# Nanobody substitutions against a DUF892 family protein

The target, a DUF892 family protein: MAVPGKTIESPRELFFNKLGAALTMEETILELLEKLQEEAHDPALRRNLKQHHRETQGHVENLNQVFTALGRKPEEQPCPAIEGLKKEGDQLLGRVGESLVDSAILDGVIETEHYEIAVYDALIIKAERMGDDDVIALLNENIEEEEATLKKAIAAAEQFAKTTVRQTA

The starting nanobody, numbered sequentially along its chain: EVQLVESGGGLVQAGGSLRLFCAASGFTISDTTMAWLRQAPGKRREWVALIYLGRPNRYADSVKDRFTISRDNAKNTVSLQMNSLKPEDTAIYFCARLGLKKGRLWGQGTQVTVSS

Folding the sequences together gives this model.
Amino acid sequence: MAVPGKTIESPRELFFNKLGAALTMEETILELLEKLQEEAHDPALRRNLKQHHRETQGHVENLNQVFTALGRKPEEQPCPAIEGLKKEGDQLLGRVGESLVDSAILDGVIETEHYEIAVYDALIIKAERMGDDDVIALLNENIEEEEATLKKAIAAAEQFAKTTVRQTA
Amino acid sequence: EVQLVESGGGLVQAGGSLRLFCAASGFTISDTTMAWLRQAPGKRREWVALIYLGRPNRYADSVKDRFTISRDNAKNTVSLQMNSLKPEDTAIYFCARLGLKKGRLWGQGTQVTVSS
Repeated sequence: MAVPGKTIESPRELFFNKLGAALTMEETILELLEKLQEEAHDPALRRNLKQHHRETQGHVENLNQVFTALGRKPEEQPCPAIEGLKKEGDQLLGRVGESLVDSAILDGVIETEHYEIAVYDALIIKAERMGDDDVIALLNENIEEEEATLKKAIAAAEQFAKTTVRQTA
Repeated sequence: EVQLVESGGGLVQAGGSLRLFCAASGFTISDTTMAWLRQAPGKRREWVALIYLGRPNRYADSVKDRFTISRDNAKNTVSLQMNSLKPEDTAIYFCARLGLKKGRLWGQGTQVTVSS
């Protein structure tokens, strides 16, 4: 049996645990975006997924810099929530007909972006208390890009809901 | 050329007020998070006020209810109104852009000295 982990007893340890989970989150999202780029049909959606893959690489770099700015080596922590979101998305894509693939992808993107934004909100709150403007700047860049991606995903989903182009009769 | 230039610092008696200004050139302040930071002699730099894109303005506990950050998008400036000044507010104050993709940028700073 695995030995139980150490209890997290300080705000600083909690921050690093959550930061490590965010690192795992973003790396898992990189893998997901690579798959989704190949599965998406709409050319604009494919371009947006590719752009967000590049942005997400930057998010990983920023998270590593947060560790370094605070005198720590980057250390991943488990992120069960993102694994669940990825699993749900993969299962849905295996069950939808071809005309619904892009809609299913957008649903997953919207859900994932809301989770990422929540993660970054909580990290930024802690960074403000720590008084570290370099850490605030790194995390703020990430959340601003996630918010922009969510806005684009919602707009695309609204457009798909209005039209029957993907449902060719 | 991307630049931030602070002004408005000086010597003031405790209880007084000052208004700092930050003129930005080479980029648009409404596109990113802006901040006022300060550094007192022998102390580490600390953030004082943050103006986010879509979230409420934030203030360090030490200045909350005394300082107000604002921006003027037409003039491309950020300002810091400082009221009820205390000797412990003595520092060099910096205007900063806190977005790494747009390049982190600081001004040269402006000295604020609060005498008792």

Every structure and binding effect described here was computed rather than measured.

## Candidate 1: T33P

T33P replaced the binder's Thr33, a CDR1 residue that hydrogen-bonded to Asn140 and Glu144 on a target helix. The calculation strongly disfavored it, leaving the starting design as the running best. No reliable binding arrangement emerged, perhaps because proline lacks threonine's hydrogen-bond donors and constrains the backbone.

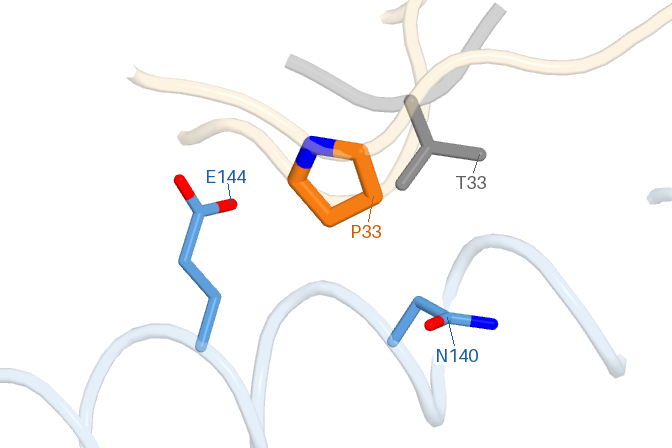
T33P is shown with the old side chain in gray, the new one in orange, and target residues Asn140 and Glu144 in blue. The close-ups each come from a single predicted structure, whose polar contacts are dashed; some don't hold up in repeat predictions, and the text doesn't count them.

## Candidate 2: Y52I

In CDR2, Y52I removed a tyrosine that hydrogen-bonded to the target's Glu128. The predicted effect was strongly negative. The nanobody could not be placed with confidence, plausibly because isoleucine offers neither the hydroxyl nor the ring that positions it.

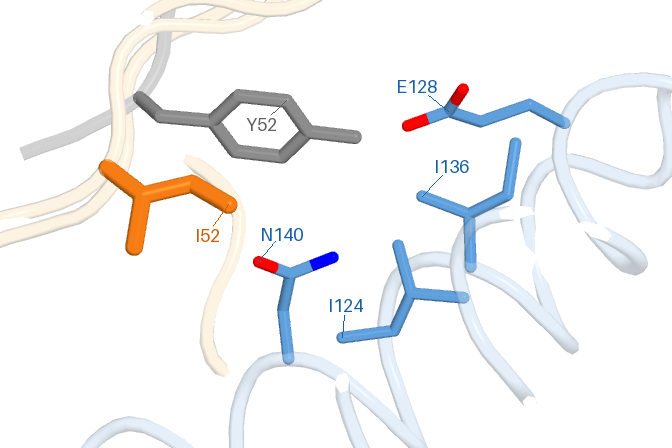
Y52I is shown with target residues Ile124, Glu128, Ile136 and Asn140.

## Candidate 3: T33E

T33E put an acid in place of the threonine bonded to the target's Asn140 and Glu144. It was predicted to be deleterious. The binder's Glu33 still touched Asn140, but lost the hydrogen bonds and sat near Glu144, suggesting charge repulsion. The binder's Arg45 also lost its salt bridge to target Asp134, and its Leu53 no longer rested on Glu144.

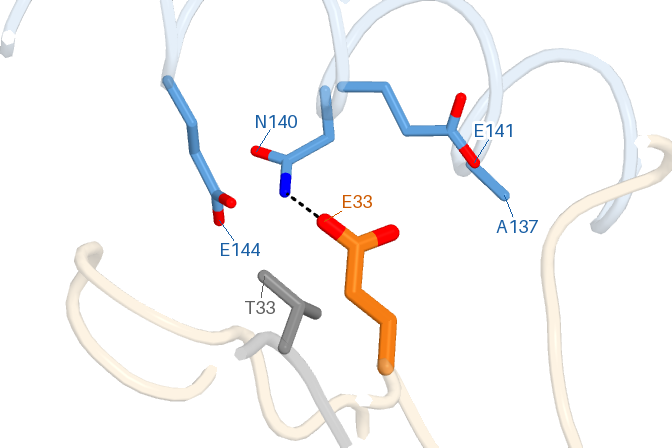
T33E appears beside target residues Ala137, Asn140, Glu141 and Glu144.

## Candidate 4: R58L

Arg58 in CDR2 lay against the target's Glu128 and formed a salt bridge with it. Its substitution, R58L, was heavily disfavored by the calculation. No dependable complex was found, which suggests that a greasy side chain could not replace the charge pairing.

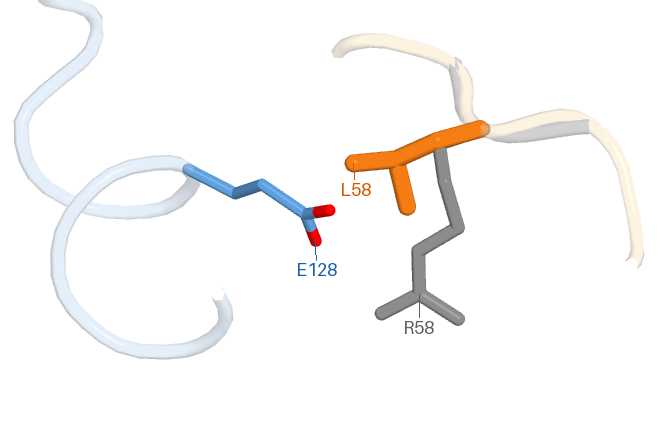
R58L is overlaid on the earlier design's pose, beside target Glu128.

## Candidate 5: Y52N

Y52N exchanged the tyrosine bonded to target Glu128 for a small polar residue. This was predicted to be highly deleterious, and the binding mode was uncertain. Asparagine can donate hydrogen bonds, so this result and Y52I together suggest that tyrosine's reach or ring mattered.

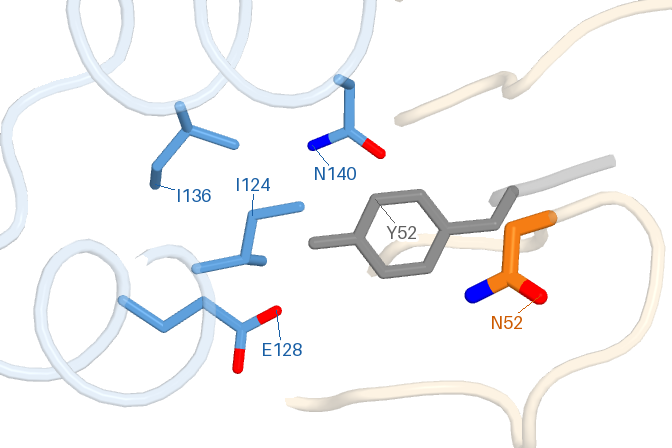
Y52N is drawn with target residues Ile124, Glu128, Ile136 and Asn140.

## Candidate 6: R55L

R55L altered a CDR2 arginine that hydrogen-bonded to the target's Asn140 and formed a salt bridge with its Glu147. The predicted effect was sharply negative. The model gave no convincing placement, possibly because leucine cannot pair with the acids on this surface.

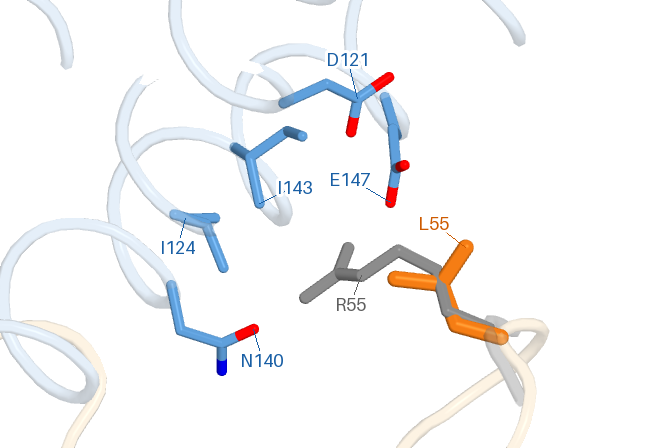
R55L is overlaid on the earlier pose, with target residues Asp121, Ile124, Asn140, Ile143 and Glu147.

## Candidate 7: L50F

L50F enlarged a CDR2 leucine that rested against target Glu128. It was predicted to be neutral, so the starting design remained the running best. The ring packed against target Ile136 instead, apparently an even trade.

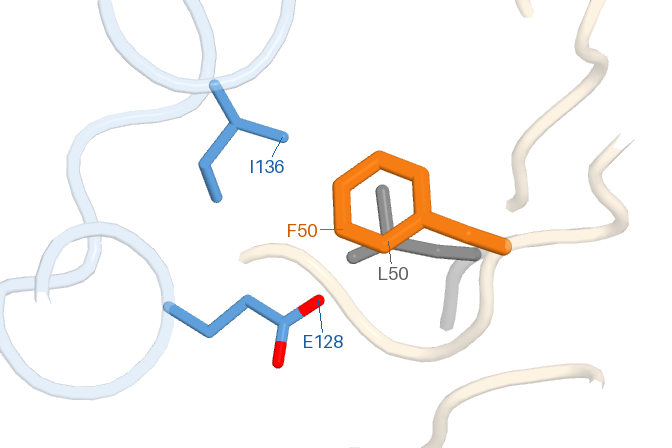
L50F is shown with target residues Glu128 and Ile136.

## Candidate 8: L50I

L50I swapped the same leucine, beside target Glu128, for its isomer. The calculation favored it, and it became the running best. The binder's Ile50 packed against target Ile136, a sensible hydrophobic pairing. Because phenylalanine had reached that partner without a gain, the benefit probably depended on isoleucine's size or branching.

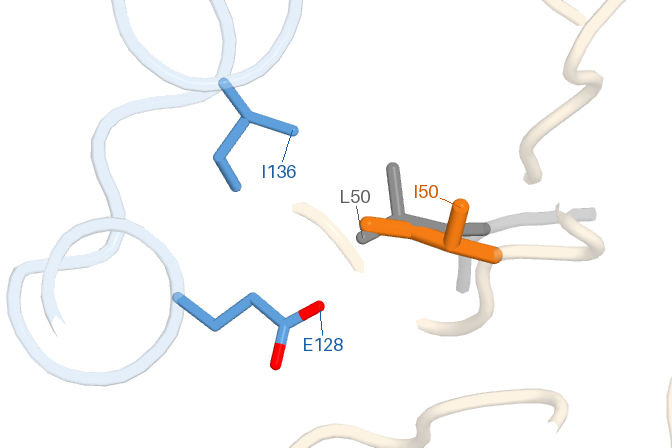
L50I appears beside target residues Glu128 and Ile136.

## Candidate 9: G54F and L100P

On top of L50I, G54F replaced a CDR2 glycine with no consistent target contact, and L100P replaced a CDR3 leucine that grazed target Glu141. Their predicted effect was positive, and both joined the running best.

The binder's Phe54 lay against the target's Glu144 and Glu147, while its Pro100 only brushed target Glu141 and Glu144. Its Tyr52 lost contact with target Ile124. The new ring may have added useful packing, or proline may have steadied CDR3, but neither substitution was tested alone.

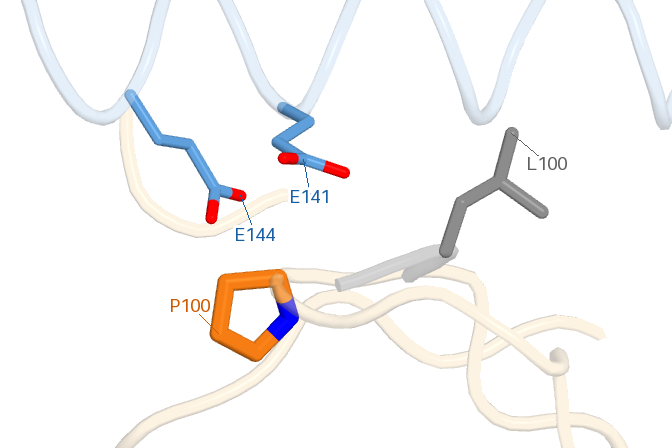
L100P is shown near target Glu141 and Glu144, with the old binder overlaid on the new pose.

## Candidate 10: T33P

T33P was applied to the updated running best, whose Thr33 still hydrogen-bonded to target Asn140 and Glu144. It was again predicted to be highly deleterious and was dropped. Proline touched Glu144 but made neither bond, and the binder's Arg45 lost its salt bridge to target Asp134. All the substitutions at position 33 thus pointed to the value of threonine's hydrogen bonding.

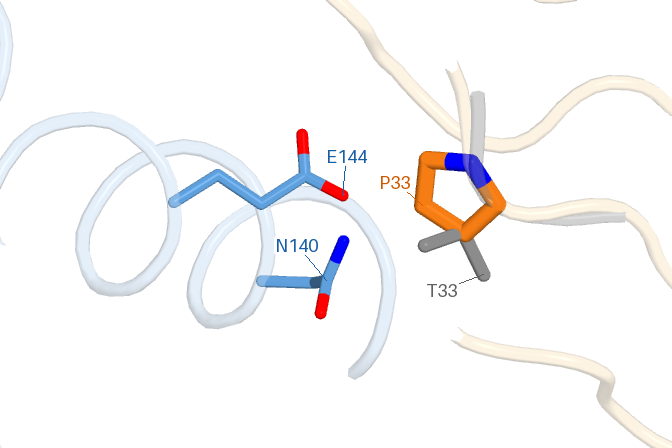
T33P is drawn with target residues Asn140 and Glu144.

## Candidate 11: I50P

I50P replaced the isoleucine packed against target Ile136. It was strongly disfavored by the calculation, so isoleucine stayed.

Proline merely skimmed target Glu128. The binder's Trp47 lost its hydrogen bond to that residue's backbone and its contact with target Gly131, and binder Tyr52 left target Asn140. Binder Arg55 gained contacts with target Asn140, Ile143 and Glu147, evidently without compensating. Proline probably both removed useful packing and disturbed its neighbors.

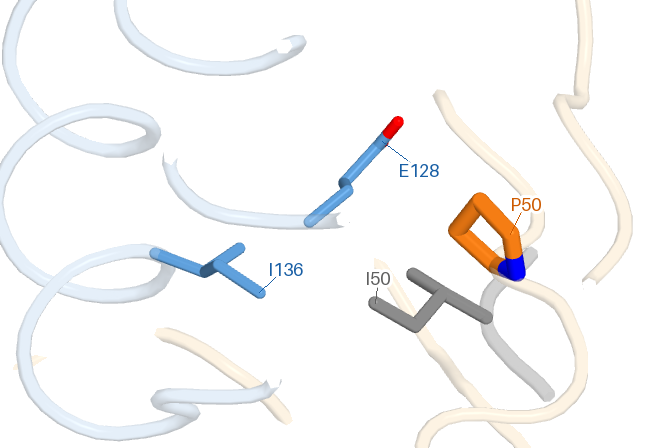
I50P is shown with target residues Glu128 and Ile136.

## Candidate 12: R55L and K102R

R55L removed an arginine that by now formed salt bridges with the target's Asp121 and Glu128 and leaned on its Ile124. Alongside it, K102R changed a CDR3 lysine in light contact with target Glu141. The predicted effect was severely negative, and neither was kept. No trustworthy complex emerged. R55L was the likelier cause, given its earlier result alone, while the effect of K102R remained unknown.

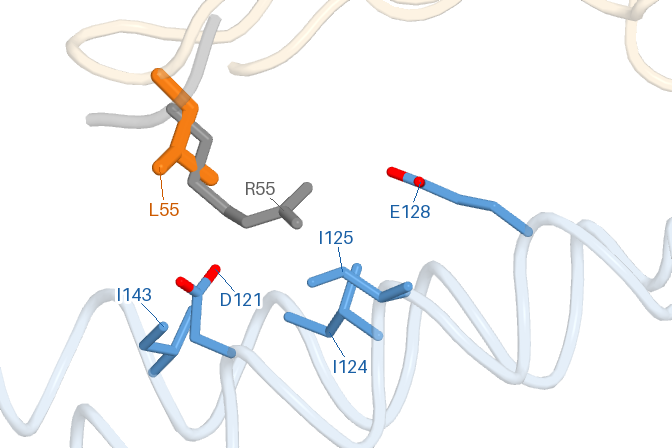
R55L is overlaid on the earlier pose, with target residues Asp121, Ile124, Ile125, Glu128 and Ile143.

## Candidate 13: G103D

G103D introduced an acid at a CDR3 glycine that had no stable contact with the target. Predicted to be beneficial, it entered the running best.

The aspartate sat near target Glu141, a like-charge pairing that does not explain the gain. The benefit may have been indirect: the binder's Pro100 gained packing against target Leu138, and its Arg104 hydrogen-bonded to the backbone of target Asp133 while losing contact with target Ala137.

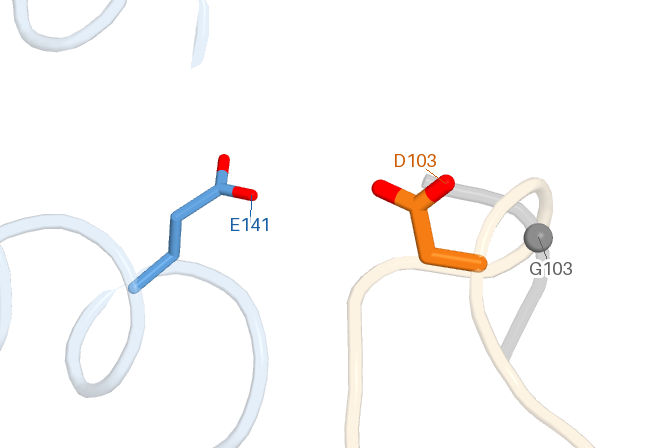
G103D appears beside target Glu141.

## Candidate 14: F54Y

F54Y added a hydroxyl to the CDR2 ring lying against target Glu144 and Glu147. The predicted effect was neutral, and phenylalanine was retained. Tyrosine kept the same partners, so the hydroxyl seemed to add little.

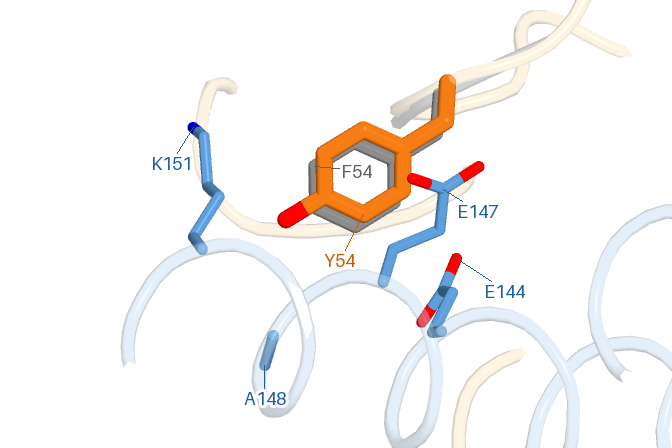
F54Y is drawn with target residues Glu144, Glu147, Ala148 and Lys151.

## Candidate 15: G99R

G99R replaced a CDR3 glycine that only grazed target Ala137. It was favored by the calculation and carried forward.

The arginine formed a salt bridge with target Glu141. The binder's Pro100 gained packing against Ala137, and its Lys101 formed a salt bridge with target Asp134, although its Trp47 lost the hydrogen bond to the backbone of target Glu128. Better charge matching was the likely benefit.

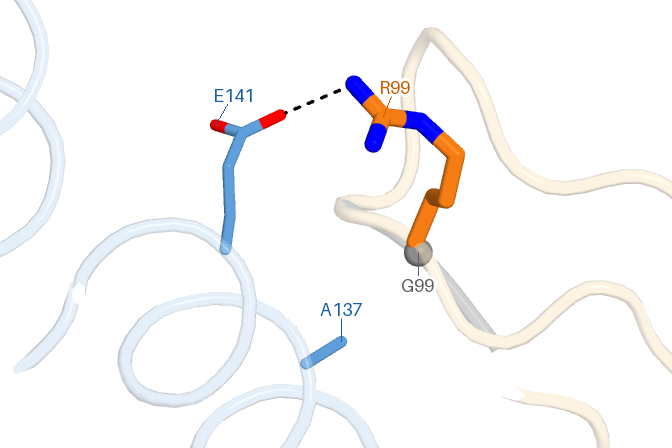
G99R is shown with target residues Ala137 and Glu141.

## The final design: L50I, G54F, G99R, L100P and G103D

Candidate 15 was the overall best, and the calculation strongly favored it over the starting nanobody, with a confidently modelled interface.

Its sequence: EVQLVESGGGLVQAGGSLRLFCAASGFTISDTTMAWLRQAPGKRREWVAIIYLFRPNRYADSVKDRFTISRDNAKNTVSLQMNSLKPEDTAIYFCARLRPKKDRLWGQGTQVTVSS

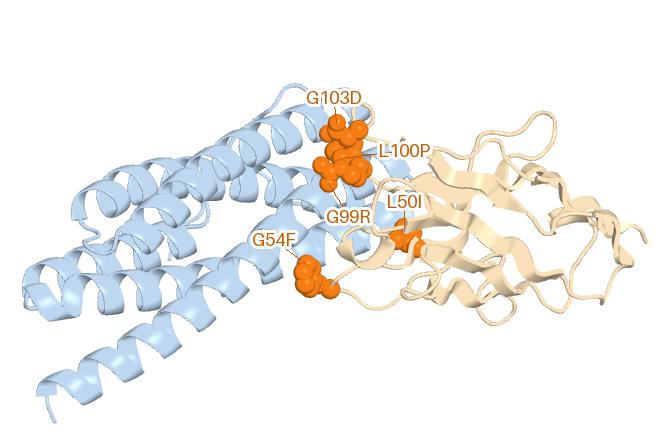
The whole final complex is shown with the target in pale blue, the binder in pale orange and the substituted side chains as orange spheres.

## What this target wants from a binder

The predictions favored positive charge facing these acidic helices. In the final model, binder Arg55 paired with target Asp121 and Glu128, binder Arg58 with Glu128, and binder Arg99 with target Glu141. The binder's Arg45, Lys101 and Arg104 covered the target's Asp133 and Asp134 patch, although they were never varied.

Among the binder's uncharged positions, the calculation preferred threonine at 33 for hydrogen bonds to target Asn140 and Glu144, tyrosine at 52 to reach target Glu128, and isoleucine at 50 against target Ile136. Phenylalanine at 54 and proline at 100 were favored as a pair, with tyrosine serving about equally at 54.

The predictions argued against proline at 33 or 50, glutamate at 33, smaller residues at 52, and leucine in place of arginine at 55 or 58. Charge alone was an incomplete guide, since aspartate at 103 was favored even beside a target acid.